Scientist: The target is a phage regulatory CII family protein from Bilophila wadsworthia, with this sequence: MKEGTPNIGAVCQRLAKHAPSGLSVEQIVYRLGRPYNTLMSELSPLRDTHKFDVNLLIPLMRLAGSTEPLHEMARALGGVYVDFLPVSDAAHPVHG

The starting binder is a nanobody, numbered sequentially along its chain: EVQLVESGGGLVQAGGSLRLSCVASGITGNINLMAWYRQPPGNERDWVATILDDDTNYADSVKGRFTVSRDNAKNTLYLQMNSLEPEDTATYYCWDLDRGIWGQGTLVTVSS

Structure prediction before any mutation:
Amino acid sequence: MKEGTPNIGAVCQRLAKHAPSGLSVEQIVYRLGRPYNTLMSELSPLRDTHKFDVNLLIPLMRLAGSTEPLHEMARALGGVYVDFLPVSDAAHPVHG
Amino acid sequence: EVQLVESGGGLVQAGGSLRLSCVASGITGNINLMAWYRQPPGNERDWVATILDDDTNYADSVKGRFTVSRDNAKNTLYLQMNSLEPEDTATYYCWDLDRGIWGQGTLVTVSS
């Protein structure tokens, strides 16, 4: 992988192992319907022999509770991604 | 249109209990993967608890005091909060991780 191109697989593997959502890697692989060793090989930063299905990217981010891979892709393409937040956050009163 | 609406927040004395509800509307399925987050005043949102099907996970700071549960017949997520402490003061949000949507939050204030 060339310098300056993020390793999205490595980011995803770390998120699967240390999910901000509190889910374990076992719960994540179970919900994805993918064996643990298969998913880890597909996301491995040390191997290029297995290909991760890009259609699992959004489900993985949702299970992990993180959009970090999307932020990294945006930065690599010269842009920025920002999460949408509810209009009624704590900074605005809900009573009129 | 899918929406999450939290309720059940309020003012409670330390040691008290509250039950929060998060009602999902406009969905075409179950709410199987849901989480509670909280945002203390002047701080970022912190993870509280997650439920996936029948499995539950809790932040260490709430383990043993808070219980997350779900009623799919009512499309409602609950957070039972017991032995409340002033440090639990925050706006509590529910999050549907499968659908990527947040609720608008309900304020919990715990007085000493």
């Amino acid at each position: 992988m060339k310098e300056g191109t993020p390793n999205i697989g490595a980011v995803c593997q770390r998120l699967a192992k240390h999910a901000p959502s509190g889910l374990s890697v076992e719960q994540i692989v179970y919900r994805l319907g993918r064996p643990y060793n298969t998913l880890m090989s597909e996301l491995s930063p040390l191997r290029d022999t297995h290909k991760f299905d890009v259609n699992l990217l959004i489900p993985l981010m949702r299970l992990a509770g993180s959009t970090e891979p999307l932020h990294e892709m945006a930065r690599a393409l010269g842009g920025v991604y920002v999460d949408f937040l509810p209009v009624s956050d704590a900074a605005h009163p809900v009573h009129g | 249109e899918v929406q999450l609406v939290e309720s059940g927040g309020g003012l409670v004395q330390a040691g008290g209990s509250l039950r929060l509800s998060c009602v999902a509307s406009g969905i075409t399925g179950n709410i199987n993967l849901m989480a509670w987050y909280r945002q203390p005043p002047g701080n970022e949102r912190d993870w509280v608890a997650t439920i996936l099907d029948d499995d539950t996970n809790y932040a260490d700071s709430v383990k043993g005091r808070f219980t997350v549960s779900r009623d799919n017949a009512k499309n409602t997520l609950y957070l039972q909060m017991n032995s409340l402490e002033p440090e639990d003061t925050a706006t509590y949000y529910c999050w549907d991780l499968d659908r990527g949507i947040w609720g608008q939050g309900t304020l919990v204030t715990v007085s000493s």

Colleague: Every structure and outcome here reflects a computed view of the interface, not a laboratory measurement.

Scientist: Could Leu33→Tyr, Asp55→Ile and Asn57→Phe together give the binder a tighter hold?

Colleague: No, a looser hold is predicted. In the parent sequence, our best design so far, Leu33 in CDR1 rests against target Leu23, Arg31 and Leu63. In CDR2, Asp55 grazes target Gln27, while Asn57 hydrogen-bonds to it and touches target Gly22. The mutant cannot be placed reliably. Two new rings may crowd the interface, but no single mutation can be blamed.

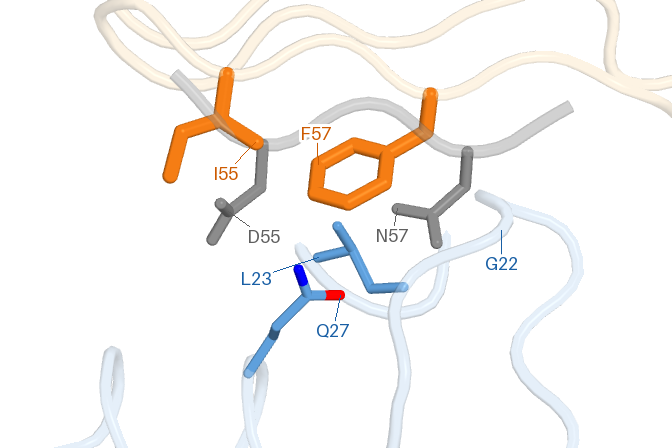
Asn57→Phe and Asp55→Ile near target Gly22, Leu23 and Gln27, with old side chains gray, new ones orange and target residues blue. The close-ups each come from a single predicted structure, whose polar contacts are dashed; some don't hold up in repeat predictions, and the text doesn't count them.

Scientist: What is the expected effect of Leu52→Phe in CDR2?

Colleague: Essentially none is expected, so the parent sequence stays. Leucine lies against target Gln27 and Arg31, whereas the ring meets Gln27 and Tyr30. Binder Leu97 also picks up target Leu23, and binder Asn57 loses target Gly22. These exchanges may simply cancel.

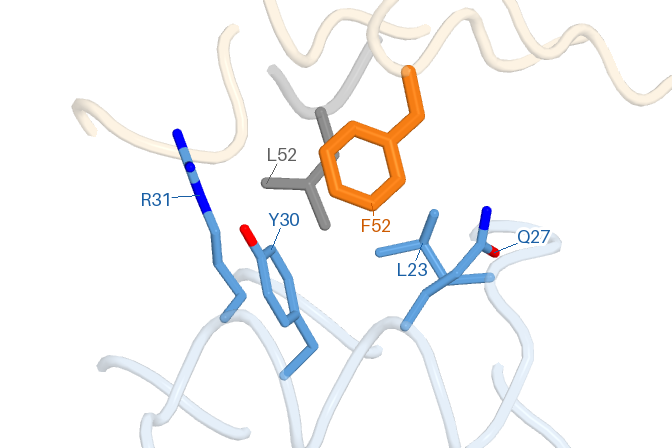
Leu52→Phe with target Leu23, Gln27, Tyr30 and Arg31.

Scientist: Is binding lost, kept or gained with Leu52→Gln?

Colleague: Binding is predicted to decline. Leucine's packing against target Gln27 and Arg31 gives way to an uncertain pose. Since phenylalanine is tolerated, this position probably prefers a hydrophobic group that can cover the carbon stretches of those polar side chains.

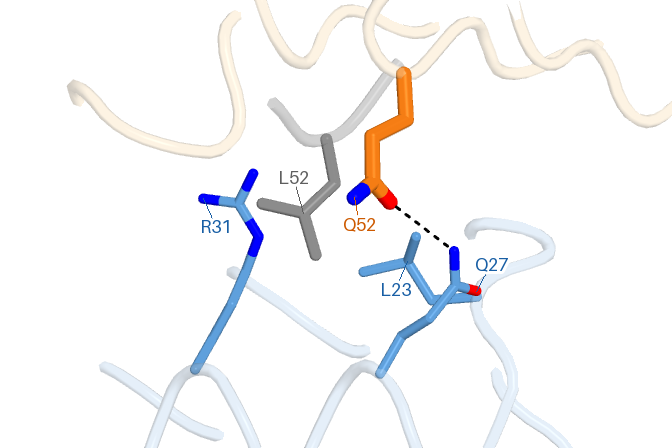
Leu52→Gln beside target Leu23, Gln27 and Arg31.

Scientist: Does Thr50→Glu in CDR2 improve complementarity?

Colleague: No, modelled binding worsens. Threonine hydrogen-bonds to the backbone of target Ser21 and nestles against target Leu23. The mutant has no dependable pose, perhaps because a long, charged side chain fits poorly between backbone and a hydrophobic neighbor.

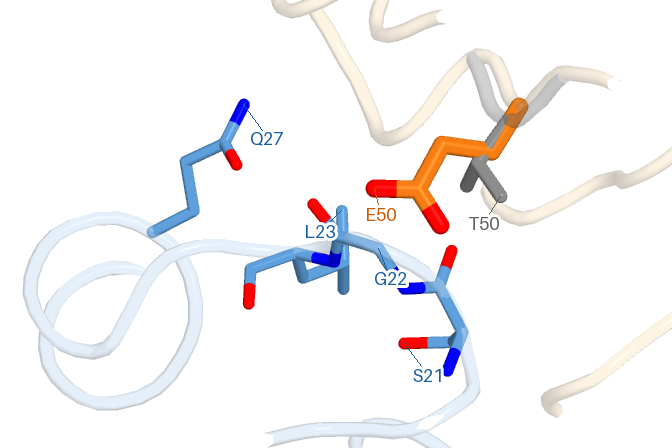
Thr50→Glu overlaid on the parent's pose, near target Ser21, Gly22, Leu23 and Gln27.

Scientist: Say the binder carries Asn57→Leu, Asp98→Glu and Gly100→Tyr. Gain, loss or no real change?

Colleague: No real change is predicted, and none is kept. Binder position 57 trades target Gly22 and the Gln27 hydrogen bond for packing on target Leu23, which binder Thr50 loses. In CDR3, Glu98 preserves the salt bridge to target Arg31. Binder Tyr100 reaches target Arg62 and Thr67, where glycine only brushes Arg62, and framework Trp102 adds target Leu85. Gains in one loop might offset losses in the other.

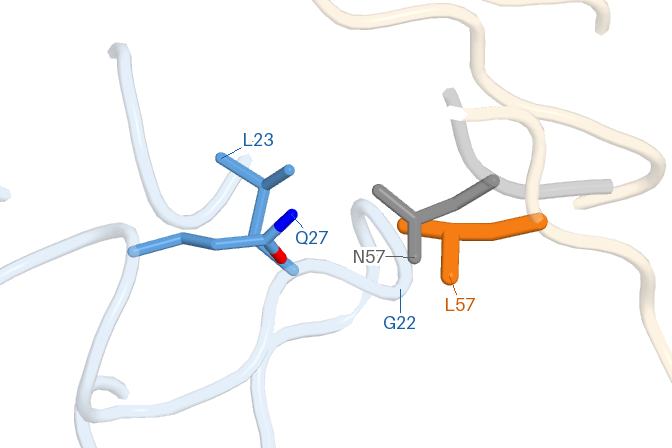
Asn57→Leu with target Gly22, Leu23 and Gln27.

Scientist: Is Thr50→Ser predicted to improve on the parent sequence?

Colleague: No, it is a predicted step backward, with no trustworthy placement. Serine retains a hydroxyl that could bond to target Ser21, but lacks threonine's methyl group. That suggests the branched shape, and its fit against target Leu23, matters too.

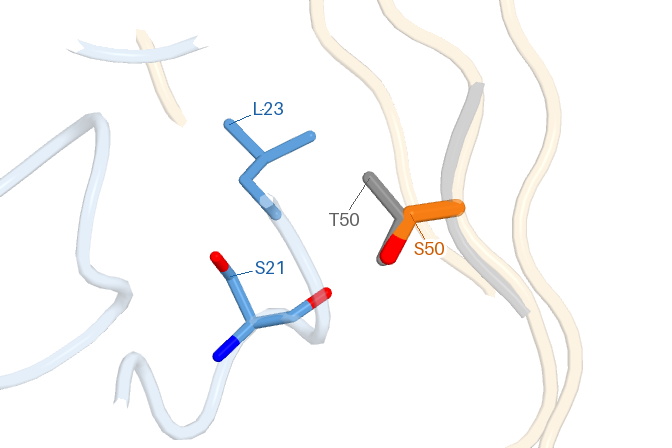
Thr50→Ser overlaid on the parent's pose, beside target Ser21 and Leu23.

Scientist: Could Thr50→Arg, Asn57→Ala and Asp98→Gln tighten the hold?

Colleague: No, the computed hold is looser, and the pose is unsettled. The original side chains make hydrogen bonds to target Ser21 and Gln27 and a salt bridge to target Arg31. Arginine is much longer than threonine, alanine lacks a polar group and glutamine has no charge, so any of them could contribute.

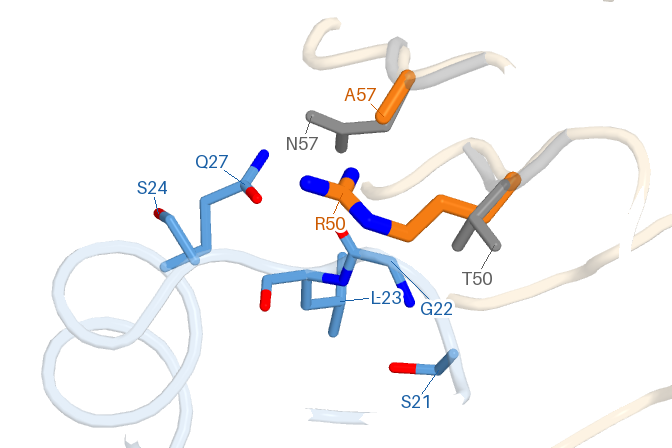
Thr50→Arg and Asn57→Ala overlaid on the parent's pose, near target Ser21, Gly22, Leu23 and Gln27.

Scientist: What should we expect from Asp55→Val?

Colleague: No appreciable effect on binding is expected, so aspartate stays. Both side chains only skim target Gln27, which may be why exchanging a charge for a small hydrophobic group matters so little.

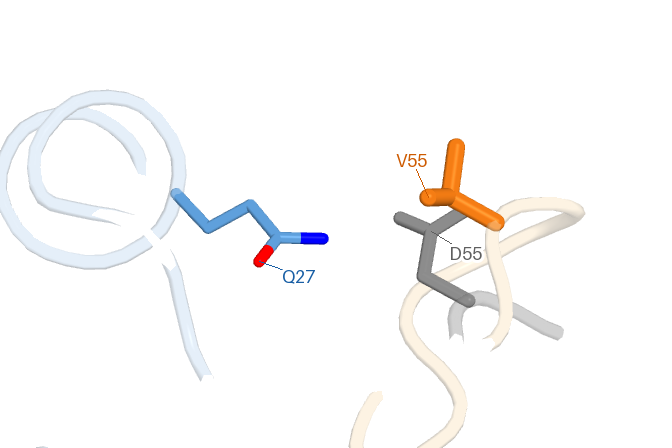
Asp55→Val beside target Gln27.

Scientist: Is binding lost, kept or gained with Leu33→Glu, Leu52→Phe and Asp53→Val?

Colleague: Predicted binding declines, and no clear pose emerges. In the parent sequence, Asp53 in CDR2 hardly reaches target Tyr30, and Leu52→Phe alone is neutral. I suspect binder Glu33, which puts a charge where leucine meets hydrophobic target Leu23 and Leu63, even with Arg31 nearby. This mutant doesn't isolate it, though.

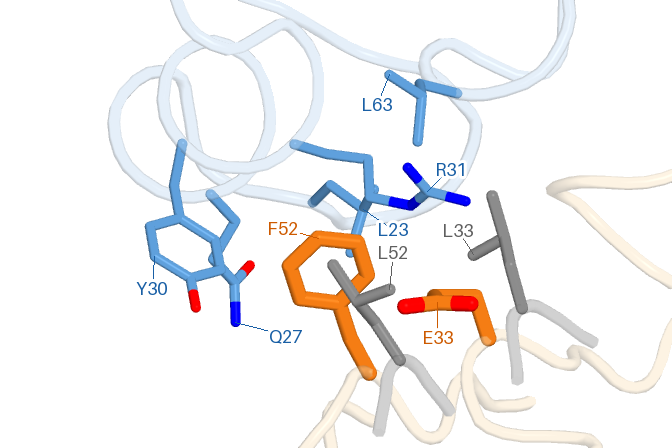
Leu52→Phe and Leu33→Glu among target Leu23, Gln27, Tyr30, Arg31 and Leu63.

Scientist: Does Leu33→Val improve the fit?

Colleague: Yes, modelled binding improves, and this becomes the parent sequence. Valine keeps target Arg31 but gives up Leu23 and Leu63, while binder Leu52 shifts from target Arg31 to Tyr30. The contacts alone don't explain the gain, though a compact hydrophobic residue may let the neighboring loop settle better.

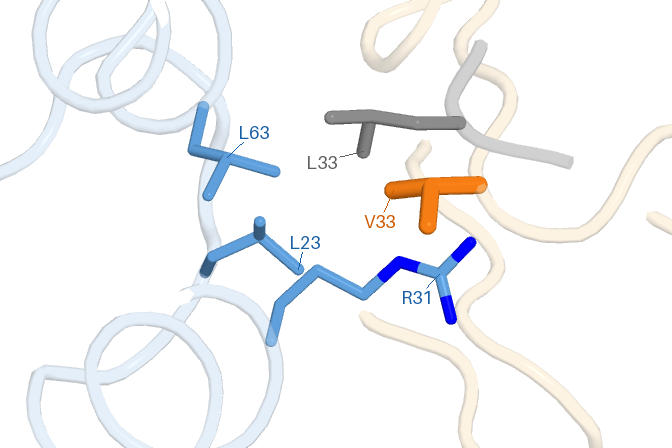
Leu33→Val with target Leu23, Arg31 and Leu63.

Scientist: Suppose we add Asn57→Asp. Gain, loss or no real change?

Colleague: A predicted loss, so asparagine stays. It sits against target Gly22, which aspartate scarcely touches, and in the mutant binder Leu52 slips back from target Tyr30 to Arg31. Asparagine and aspartate are similar in size, so the new charge or the missing hydrogen-bond donor is the likely cause.

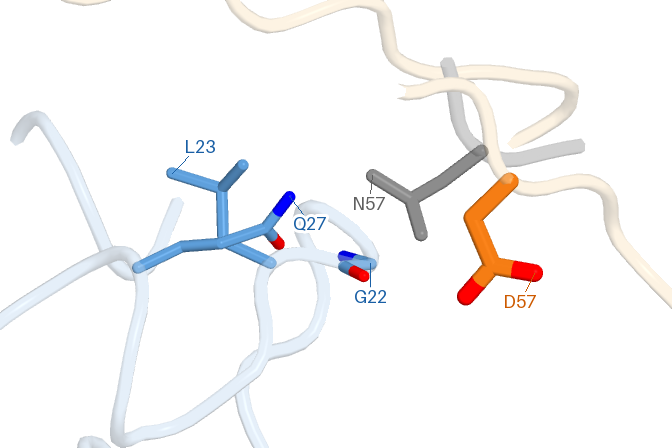
Asn57→Asp near target Gly22, Leu23 and Gln27.

Scientist: Is Gly100→Trp predicted to be an improvement?

Colleague: Yes, a predicted improvement, and it joins the parent sequence. Glycine has only a glancing contact with target Arg62, while tryptophan spreads across target Met61, Arg62 and Gly65. Binder Val33 also takes over contact with target Leu63 from binder Leu97. The broad ring plausibly buries surface that glycine leaves exposed.

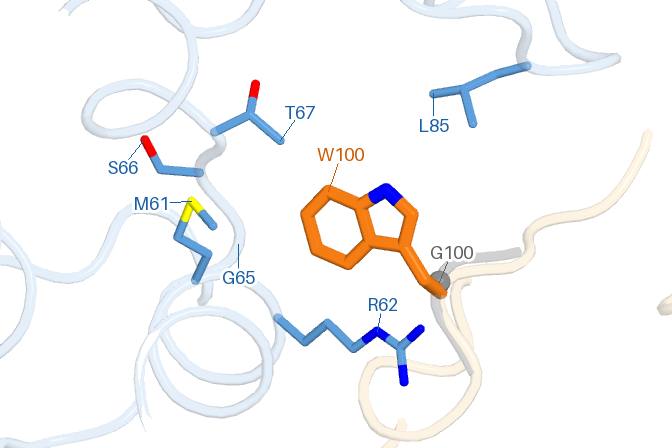
Gly100→Trp, with the earlier binder overlaid on the new pose, near target Met61, Arg62, Gly65 and Thr67.

Scientist: Could Leu52→Phe, Asp55→Glu and Trp95→Leu give a tighter hold?

Colleague: Yes, a tighter hold is predicted, and all three carry forward. Binder Phe52 keeps leucine's current contacts with target Leu23, Gln27 and Tyr30 and adds Arg31. The longer Glu55 hydrogen-bonds to target Gln27, as binder Asn57 gives up that bond. In CDR3, Trp95 touches target Gly65, but Leu95 has no consistent partner. Binder Val33 moves from target Leu63 to Leu23, and binder Trp102 loses target Val87. Phenylalanine was neutral in the starting design, so the gain may depend on the combination.

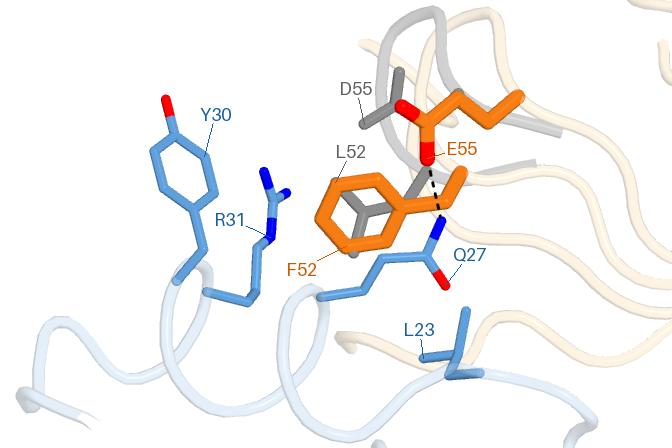
Leu52→Phe and Asp55→Glu with target Leu23, Gln27, Tyr30 and Arg31.

Scientist: What is the expected effect of Thr56→Leu?

Colleague: Binding is expected to stay much the same, so threonine remains. Although this position lies in CDR2, neither side chain makes lasting contact with the target.

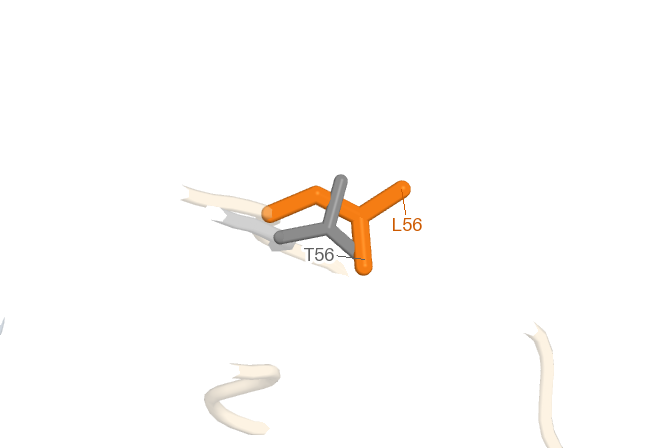
Thr56→Leu, with no target residue close enough to draw.

Scientist: Is binding lost, kept or gained with Trp100→Gln?

Colleague: Predicted binding falls sharply, so tryptophan stays. Its ring now covers target Arg62, Gly65 and Thr67, whereas glutamine retains only Arg62. Binder Asp98 also loses a backbone hydrogen bond with target Arg62, suggesting that the ring both supplies packing and steadies CDR3.

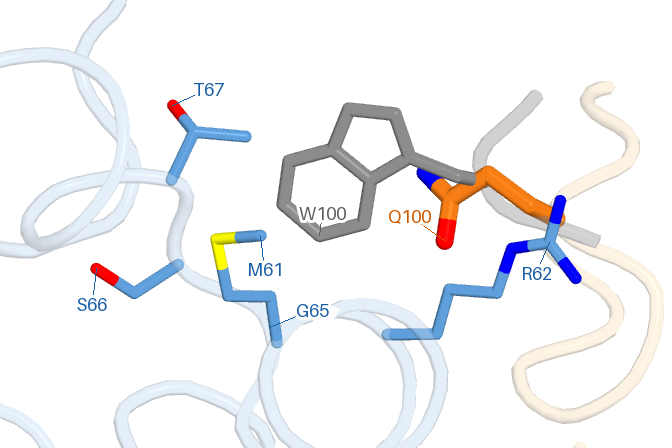
Trp100→Gln near target Met61, Arg62, Gly65 and Thr67.

Scientist: Does Glu55→Asn improve complementarity?

Colleague: No, modelled binding is about unchanged, and glutamate stays. Its hydrogen bond to target Gln27 dwindles to a faint contact with asparagine, so that bond probably contributes little by itself.

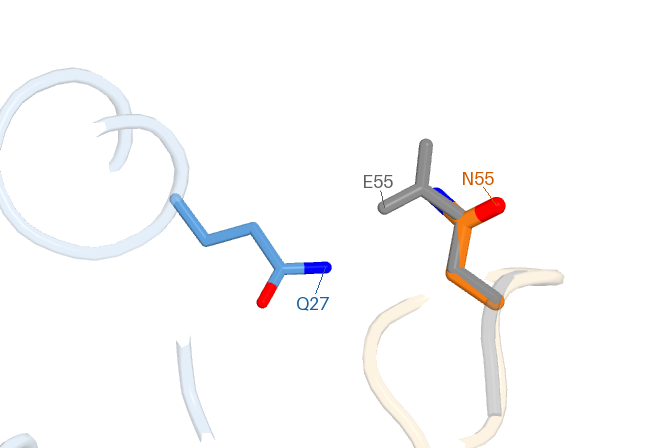
Glu55→Asn beside target Gln27.

Scientist: Which design comes out best overall?

Colleague: The one carrying Leu33→Val, Leu52→Phe, Asp55→Glu, Trp95→Leu and Gly100→Trp. It is predicted to bind far better than the starting design, with moderate confidence in its interface.

Its sequence is: EVQLVESGGGLVQAGGSLRLSCVASGITGNINVMAWYRQPPGNERDWVATIFDDETNYADSVKGRFTVSRDNAKNTLYLQMNSLEPEDTATYYCLDLDRWIWGQGTLVTVSS

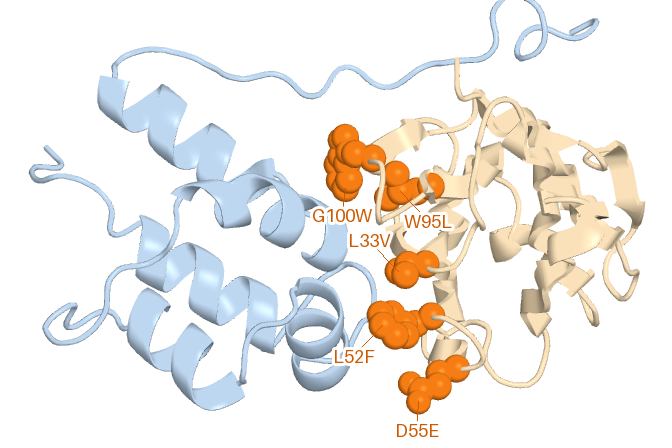
The whole final complex, with the target pale blue, the binder pale orange and side chains that differ from the start as orange spheres.

Scientist: So what does this target want from a binder?

Colleague: The predictions most clearly favor tryptophan at binder position 100, lying over target Arg62, Gly65 and Thr67. Around target Ser21 to Arg31, they favor a compact valine at binder position 33, threonine at 50, a hydrophobic leucine or phenylalanine at 52, and asparagine over aspartate at 57.

The modelled interface also uses binder Asp98 for a salt bridge to target Arg31, framework Trp47 against target Ser21 and Gly22, and framework Trp102 against target Leu85 and Pro86, though no mutant isolates their contributions. Binder positions 55 and 56 appear tolerant.

The predictions argue against glutamine at binder position 52 or 100, glutamate or serine at 50, and a negative charge at 57. Bulky or charged residues at 33 also look unfavorable, although that evidence comes only from combined mutations.